# Mutating a minibinder against an archaeal GCN5-related N-acetyltransferase

Target acetyltransferase: MGDGRMEIRKGKREDLQYLPSILMKAYKGLEEYGEEDINKARKYIEDLYEEDPECFFVAEENGEIAGFIFCNRFWYSKFEHSQVGAIHEIVVLPSHRHEGIGKMLIEKAMEKLKPSKIELWVGEKNENAIKFYENLGFKRKEKAGKWVRMIYIA

Starting 86-residue minibinder: MSRRARILKKKLRQLKKEIPNMKLSDEEKKELEELLDRLLEILENNPDISDEEIDEIYEELYDFFDSIGAFDELVDSGFFYYSHHV

A model of the two together, with the target as the first chain:
């Protein structure tokens, strides 16, 4: 339910402590792509934050985090042979999906990353996410392992 | 030392720990270990390393995996991040 109380805000270091459990809930049913250990999830979240602390946003409703996005303004892309903007991770709690939160988060991140090309890697079997990115103008490019690279060029 | 340099050093150390799990020949694993040791030494000994020099280290790592046809092994090692839910 996307009432007038949902907001996207810049994430803070203090938010990190709540994200590992949210991450694990979001990957329930997609465990081949996610972290199954809370300690590994915590380390993964910390690594994401360190990449670019200024490029981290949360979706908050009534003081509780419903989703988050980590991106990086300075990612060196193998296939673009240059630094690009990258979307490293985007998560929306299952209970809050279909409320437009994912779109709000990614639009906020893209605002921060433009006019750079924007790269992401997504699970090849995650057709819903791929379609979501295609509708935003991302194009499918390389495949490697179980992942598909997608690129946005403004 | 810049943020990008610290992160790359951390990633190369983690990648070195993953070598035993990679689907590479013994010779390829030895070559990768030698490459990673050299790249780590560059980072350790050059605290003022430039953005361009960091980019060159990434390119050299990518070129190695291309030369042995094993880029999938780098992807599967956890060197990259993955976006999963919207």
């Amino acid at each position: 339910m996307g009432d007038g109380r949902m907001e996207i805000r810049k994430g803070k270091r203090e938010d990190l402590q709540y994200l590992p459990s949210i991450l694990m809930k979001a990957y329930k049913g997609l465990e081949e792509y996610g972290e199954e250990d809370i300690n590994k999830a915590r380390k993964y979240i910390e690594d994401l934050y360190e990449e670019d602390p200024e490029c981290f946003f949360v979706a908050e409703e009534n003081g509780e985090i419903a989703g988050f996005i980590f991106c990086n303004r300075f990612w060196y892309s193998k296939f673009e042979h240059s630094q690009v903007g990258a979307i490293h991770e985007i998560v929306v709690l299952p209970s809050h999906r279909h409320e437009g939160i994912g779109k709000m988060l990614i639009e906020k991140a893209m605002e921060k990353l433009k006019p750079s090309k924007i790269e992401l890697w997504v699970g090849e079997k995650n057709e819903n996410a791929i379609k979501f990115y295609e509708n935003l103008g991302f194009k499918r490019k390389e495949k490697a392992g179980k992942w598909v690279r997608m690129i946005y060029i403004a | 030392m810049s943020r990008r340099a610290r992160i790359l050093k951390k990633k190369l150390r983690q990648l070195k720990k993953e070598i035993p799990n990679m689907k590479l020949s013994d010779e390829e694993k030895k070559e990768l270990e030698e490459l990673l040791d050299r790249l780590l030494e560059i980072l350790e000994n050059n605290p003022d390393i430039s953005d361009e020099e960091i980019d060159e280290i990434y390119e050299e790592l990518y070129d190695f995996f291309d030369s042995i046809g094993a880029f999938d092994e780098l992807v599967d090692s956890g060197f990259f991040y993955y976006s999963h839910h919207v």

The binder's first helix lay against the target's acidic Asp47, Glu50 and Glu51, its third against target Tyr76 and Lys78, and its fourth beside target Trp147. Its tail, residues 80 to 86, ran among target strands and aromatic side chains.

All structures and changes in binding were computed, not measured. Each mutant was built on and compared with the incumbent, the best design so far. Residues belong to the binder unless marked as the target's.

## Mutant 1

Asp72 went to Leu, Tyr81 to Arg and Ser83 to Trp. Asp72 had hydrogen-bonded to target Gly145, Tyr81 had nestled among target Tyr44, Leu48, Glu51 and His88, and Ser83 had paired with the target's Trp121 backbone.

Predicted binding was about unchanged, so the incumbent stayed. Arg81 formed salt bridges with target Glu35 and Asp47, and Trp83 lay against target Trp121 and Trp147. Tyr82 took over much of Tyr81's site, perhaps compensating.

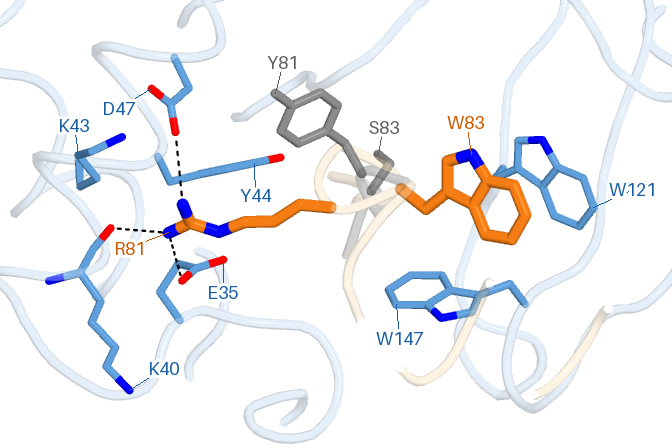
Tyr81 to Arg and Ser83 to Trp near target Asp47 and Trp121, with the old binder overlaid on the new pose (old side chains gray, new orange, target blue). The close-ups each come from a single predicted structure, whose polar contacts are dashed; the description keeps to bonds found in a majority of the models.

## Mutant 2

Arg3 went to Lys, Ile7 to Asn and Phe71 to Met. Arg3 had hydrogen-bonded to the target's Glu50 backbone, Ile7 had touched target Glu51, and Phe71 had covered target Lys78, Phe79 and Ala144.

The swaps left a weaker predicted binder. Asn7 gained hydrogen bonds, but Lys3 lost one and Met71 reached only target Lys78, possibly covering too little nonpolar surface.

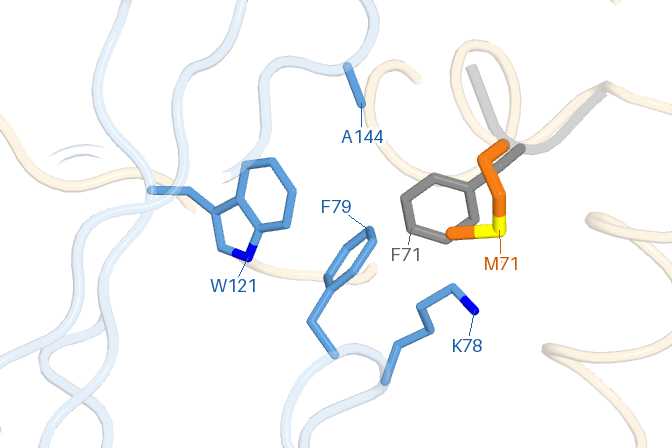
Phe71 to Met, with target Lys78, Phe79 and Ala144.

## Mutant 3

Phe71 went to Lys, Tyr81 to Glu and His84 to Gln. Besides the contacts of the first two, this put in play His84's packing against target Tyr27, Tyr33 and Trp147.

Predicted affinity fell far below the incumbent's. No reliable pose emerged, so contacts could not explain why. Removing three rings and placing a negative charge near target Glu51 were plausible causes.

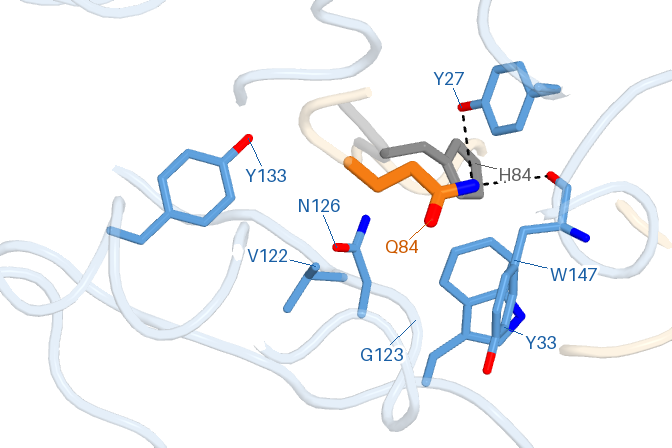
His84 to Gln, with target Tyr27, Tyr33 and Trp147.

## Mutant 4

Arg4 went to Lys, Tyr58 to Pro and Phe79 to Asn. Arg4 had hydrogen-bonded to the target's Phe74 backbone, Tyr58 had rested on target Tyr76, and Phe79 had grazed target Trp75.

When modeled, the complex was destabilized. Lys4 bonded to target Gln83 instead. Pro58 still touched target Tyr76 but may have distorted its helix, since Asp55 and Tyr62 both lost hydrogen bonds.

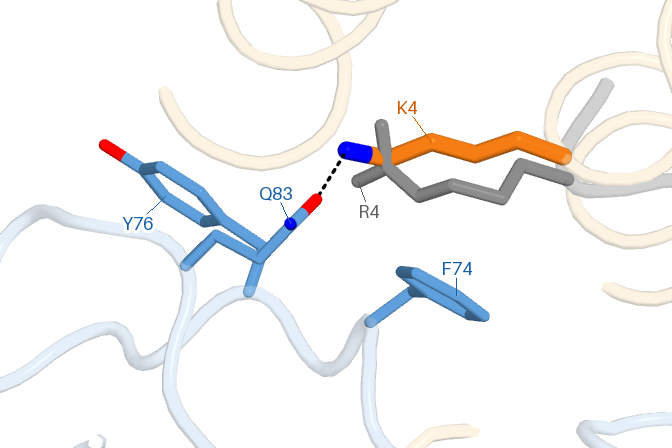
Arg4 to Lys, with target Phe74, Tyr76 and Gln83.

## Mutant 5

Asp55 went to Ile, Tyr62 to Val and Asp76 to Gln. Asp55 had hydrogen-bonded to target Gln83 and Tyr62 to the target's Tyr76 backbone, while Asp76 had only brushed target Trp147.

The prediction was much weaker binding. Both hydrogen bonds vanished, as did Glu59's to target His81, and Val62 touched only target Lys78. The third helix had probably loosened its hold.

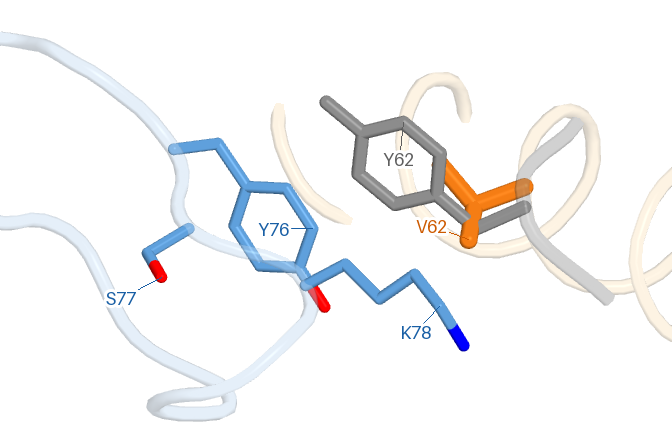
Tyr62 to Val, with target Tyr76, Ser77 and Lys78.

## Mutant 6

Ile7 went to Tyr, Tyr81 to Leu and Ser83 to Phe. Ile7 and Tyr81 had both touched target Glu51, and Ser83 had hydrogen-bonded to target Trp121 and Tyr133.

These substitutions made a far weaker predicted binder. Leu81 no longer reached target Leu48, Glu51 or His88, Phe83 lost the serine's bonds, and Lys11 lost its salt bridge. Bulk at 83 alone seemed an unlikely cause, given mutant 1.

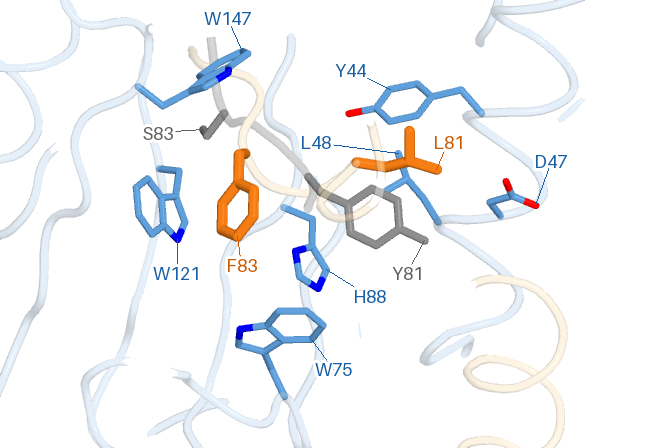
Tyr81 to Leu and Ser83 to Phe, with target Tyr44, Leu48, His88 and Trp147.

## Mutant 7

Val75 went to Leu, Tyr82 to Thr and His85 to Arg. Val75 and Tyr82 had both packed against target Trp147, and His85 had sat between target Tyr27 and Arg97, pairing with the target's Ile90 backbone.

Predicted affinity rose, and this became the incumbent. Leu75 additionally reached target Trp121, while Thr82 kept both target tryptophans. Arg85 hydrogen-bonded to the backbone of target Ala26 and Lys28 and extended the pairing to target Val92. These gains may have outweighed repulsion from target Arg97.

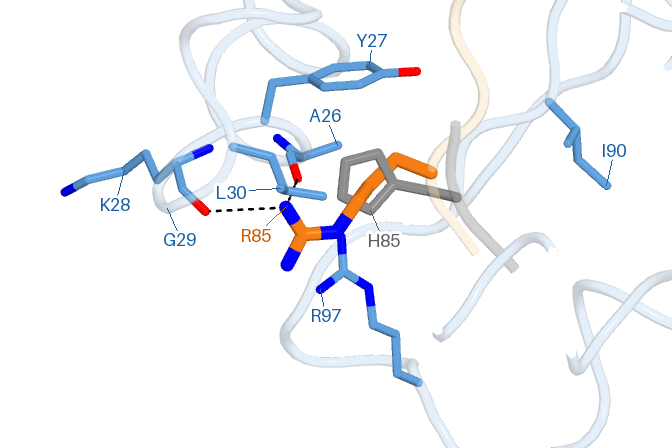
His85 to Arg, with target Ala26, Tyr27, Lys28 and Arg97.

## Mutant 8

Arg4 went to Phe, Lys11 to Leu and Ser83 to Gly. Arg4 had bonded to target Phe74, Lys11 had formed a salt bridge with target Glu51, and Ser83, shifted in the new incumbent, had bonded to target Tyr27 and Tyr33.

The modeled complex was strongly destabilized. Phe4 and Leu11 packed against target Trp75, and Gly83 made almost no contact. The added packing apparently could not replace the polar interactions.

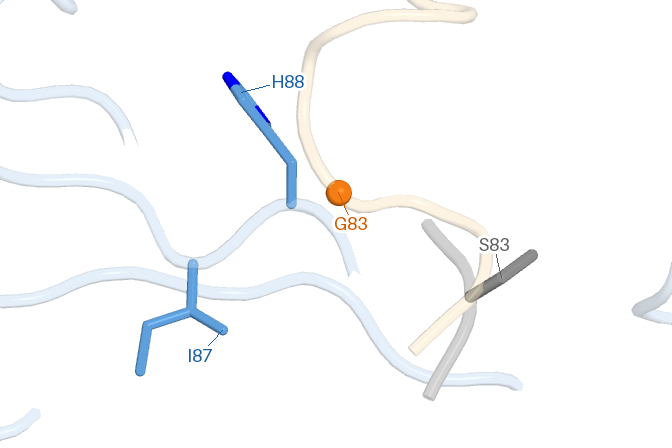
Ser83 to Gly near target Ile87 and His88, with the old binder overlaid on the new pose.

## Mutant 9

Glu31 went to Gln, Thr82 to Val and Ser83 to Gly. Glu31 had been clear of the target, Thr82 had touched target Trp121 and Trp147, and Ser83 had lain against target Tyr27.

Binding was predicted to stay about level, and the incumbent remained. Val82, shaped like threonine, kept the same packing. Gly83 made only glancing contacts, suggesting that the serine was dispensable.

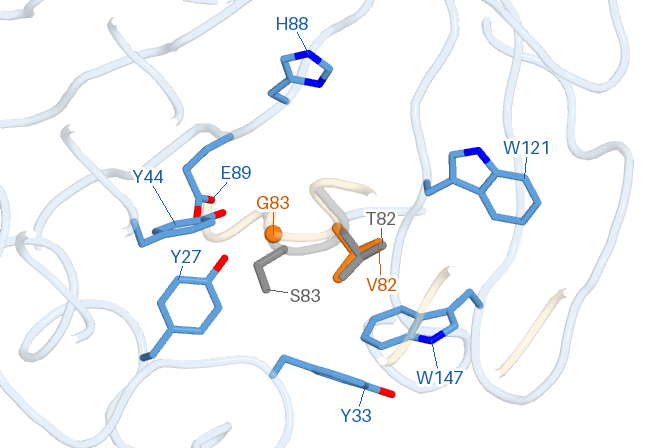
Ser83 to Gly and Thr82 to Val, with target Tyr27, Trp121 and Trp147.

## Mutant 10

Ile7 went to Val, Asp51 to Glu and Ser83 to Gly. Ile7 had touched target Glu51, binder Asp51 had hydrogen-bonded to target Gln83, and Ser83 had bonded to target Tyr27 and Tyr33.

The result was a stronger predicted binder and the new incumbent. Val7 also touched target Glu50, binder Glu51 kept its bond, and Gly83 paired with the target's Ile90 backbone. Glycine's flexibility may have allowed that pairing, but it had not sufficed in mutants 8 and 9.

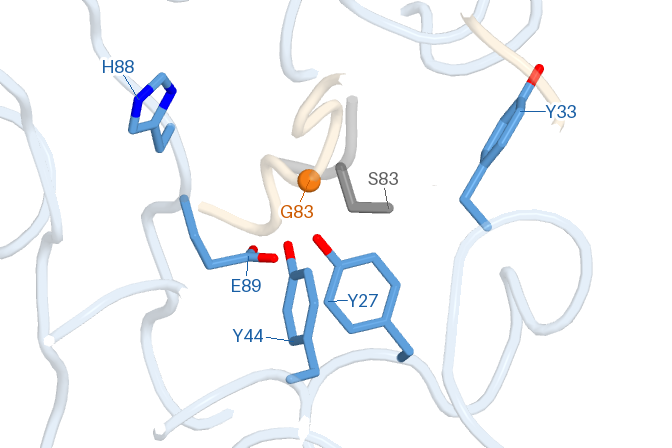
Ser83 to Gly, with target Tyr27, Tyr33, His88 and Glu89.

## Mutant 11

Asp55 went to Tyr, Tyr58 to Gln and Arg85 to Pro. The first two had flanked target Tyr76, and Arg85 had paired with target Ile90 and Val92.

Predicted affinity decreased. Tyr55 and Gln58 preserved their predecessors' contacts, but Pro85 lost the strand pairing. Proline has no backbone NH to donate, making it the likeliest cause.

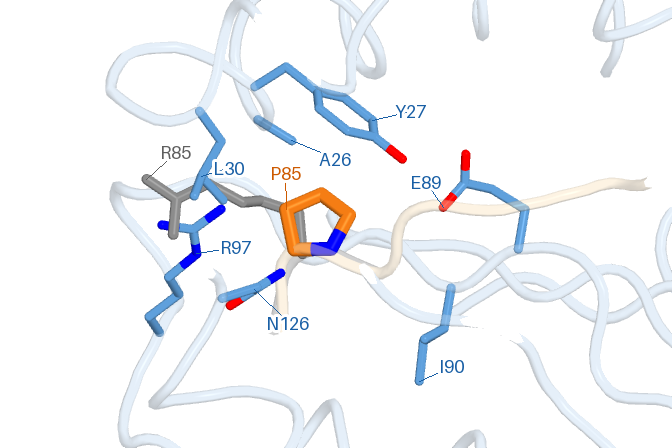
Arg85 to Pro, with target Ala26, Tyr27, Ile90 and Arg97.

## Mutant 12

Gln14 went to Ala, Leu75 to Glu and Val86 to Ile. Gln14 had skimmed target Asp47, Leu75 had lain against target Trp121 and Trp147, and Val86 against target Ile90 and Phe132.

Modeling gave a less stable complex. Ile86 added contact with target Val92, but Glu75 put a charge against the tryptophans, probably at a desolvation cost. Asp76 also lost its hydrogen bond to target Trp147.

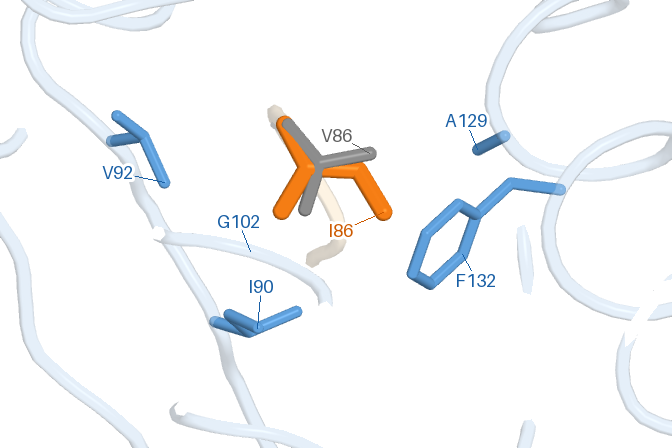
Val86 to Ile, with target Ile90, Val92 and Phe132.

## Mutant 13

Tyr81 went to Phe, Thr82 to His and Arg85 to His. Tyr81 had hydrogen-bonded to target Glu51, Thr82 had touched the target tryptophans, and Arg85 had bonded to target Ala26 and Lys28.

The prediction was essentially unchanged binding, so the incumbent stood. Phe81 filled the same site without the hydroxyl, His82 kept its packing, and His85 still paired with target Ile90 and Val92. The ring at 81 and the backbone at 85 seemed to matter more than the lost side-chain bonds.

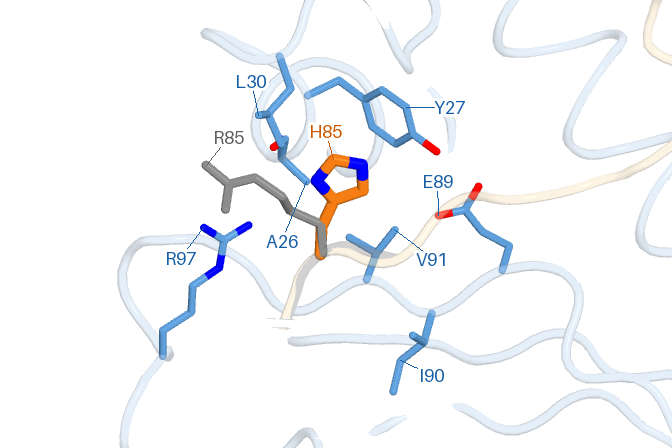
Arg85 to His, with target Ala26, Tyr27, Ile90 and Val91.

## Mutant 14

Tyr62 went to Met, Asp66 to Asn and Gly83 to Ala. Tyr62 had bonded to target Tyr76, Asp66 had formed a salt bridge with target Lys78, and Gly83 had paired with target Ile90.

These changes yielded a weaker predicted binder. All those interactions disappeared, although Asp63 took over the salt bridge and Ala83 bonded to target Tyr27. As with Val62, Met62's loss of target Tyr76 may have contributed.

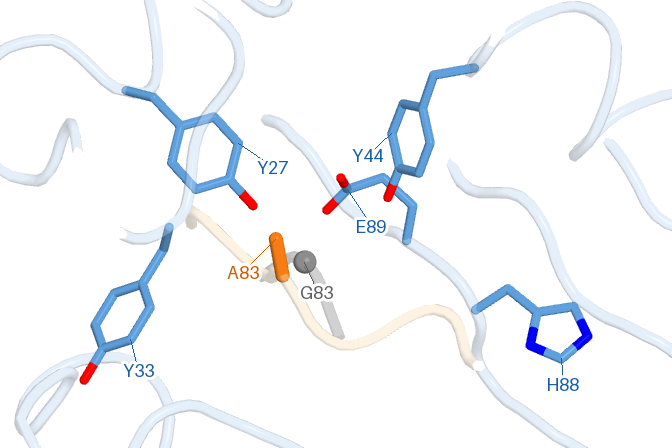
Gly83 to Ala, with target Tyr27, Tyr33 and His88.

## Mutant 15

Lys17 went to Glu, Tyr81 to Leu and His84 to Arg. Lys17 had made no lasting contact, and Tyr81 had reached target His88. His84 had by now settled among target Ile90, Leu120, Val122 and Tyr133, hydrogen-bonding to target Trp121 and Tyr133.

Computed affinity dropped. Arg84 left the pocket for target Glu35 and Tyr44, Gly83 lost its pairing, and Leu81 lost target His88. Arginine was probably too long and charged for that largely nonpolar pocket.

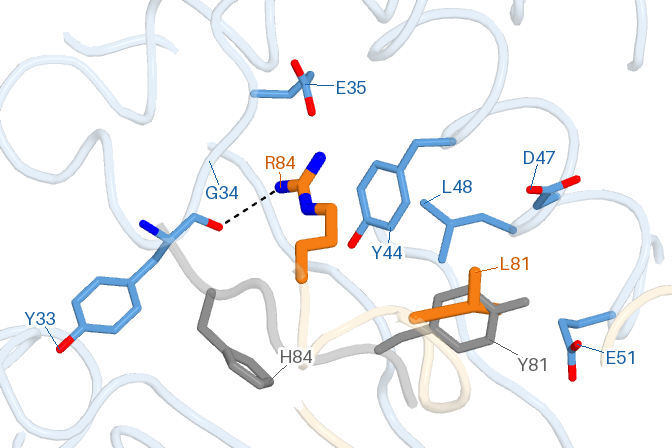
His84 to Arg and Tyr81 to Leu near target Tyr33, Glu35 and Tyr44, with the old binder overlaid on the new pose.

## Mutant 16

Tyr58 went to Ile, Glu59 to Phe and Asp66 to Trp. Tyr58 had rested on target Tyr76, Glu59 had hydrogen-bonded to target Tyr76 and His81, and Asp66 had paired with target Lys78.

The modeled complex was about as stable, leaving the incumbent in place. Ile58 and Phe59 packed against target Tyr76, and Trp66 against target Lys78 and Phe79. Nonpolar contact apparently offset the lost polar bonds.

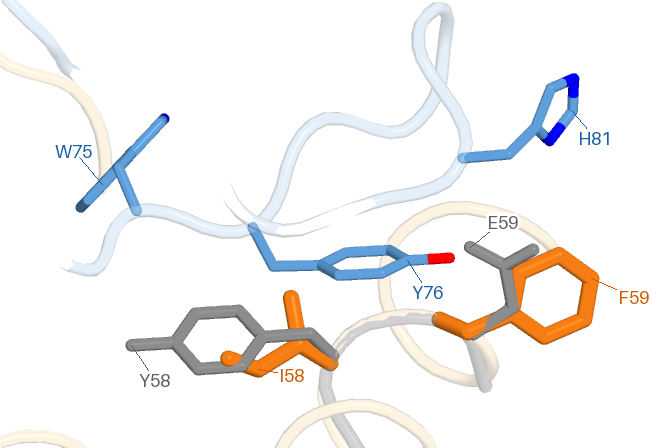
Glu59 to Phe and Tyr58 to Ile, with target Trp75, Tyr76 and His81.

## Mutant 17

Arg4 went to Gln, Asp55 to Leu and Phe71 to Tyr. Arg4 had bonded to target Phe74 and Asp55 to target Gln83, while Phe71 had touched target Lys78 and Trp121.

Binding was predicted to weaken. Tyr71 added contact with target Phe79, but Gln4, Leu55 and the unchanged binder Glu51 all lost hydrogen bonds, the more likely explanation.

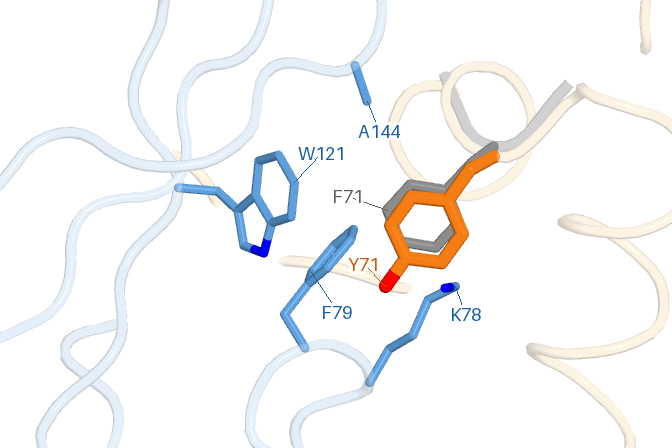
Phe71 to Tyr, with target Lys78, Phe79 and Trp121.

## Mutant 18

Gln14 went to Tyr, Asp76 to Val and Phe79 to Trp. Asp76 had hydrogen-bonded to target Trp147, while Gln14 and Phe79 had scarcely met the target.

The exchanges left a weaker predicted binder. The larger rings gained no contacts, and Val76 touched target Trp147 but could not accept its hydrogen bond, a possible reason for the decline.

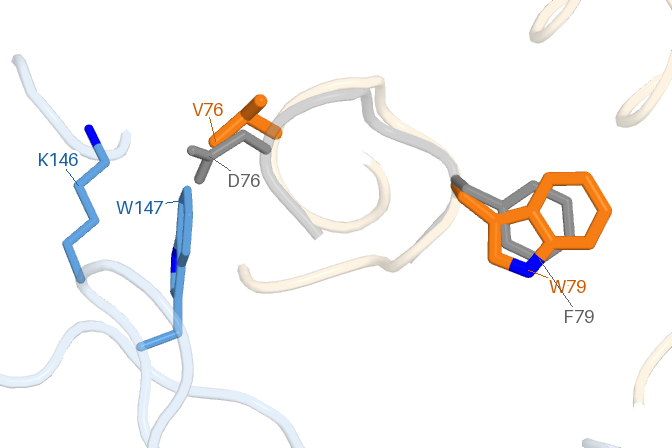
Asp76 to Val and Phe79 to Trp, with target Lys146 and Trp147.

## The final design

Mutant 10 was the best overall, with a confidently modeled interface and far stronger predicted binding than the start. It carried Ile7 to Val, Asp51 to Glu, Val75 to Leu, Tyr82 to Thr, Ser83 to Gly and His85 to Arg.

Final sequence: MSRRARVLKKKLRQLKKEIPNMKLSDEEKKELEELLDRLLEILENNPDISEEEIDEIYEELYDFFDSIGAFDELLDSGFFYTGHRV

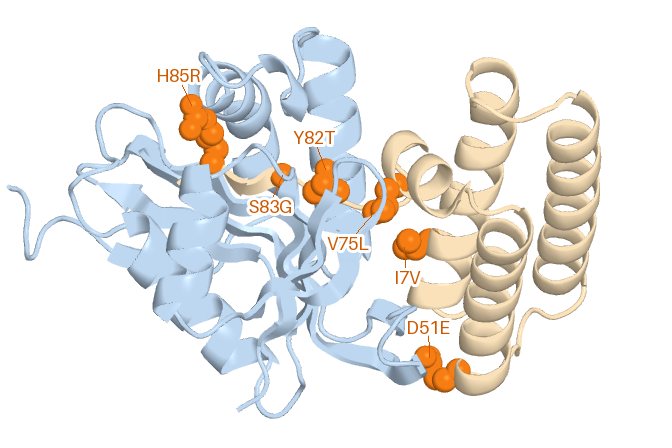
The final complex, with the target pale blue, the binder pale orange and side chains that differ from the start as orange spheres.

## What the predictions favor

Because mutations came in groups, individual preferences remain inferences. The predictions favor a tail that pairs with target Ile90 and Val92, with Gly83 followed by His84 in the pocket by target Tyr133 and Arg or His at 85. They favor Tyr or Phe at 81 beside target Leu48 and His88, and nonpolar Leu75 and Phe71 near target Trp121. Position 82 accepted Thr, Val or His.

Along the helices, they favor Arg4 bonding to target Phe74, lysines at 10 and 11 facing the acidic patch, Asp55 and Tyr62 around target Tyr76, and Asp76 bonding to target Trp147. Positions 58, 59 and 66 tolerated large nonpolar side chains together.

They disfavor proline at 58 or 85, glutamate at 75 or 81, leucine at 81, and glutamine or arginine in place of His84.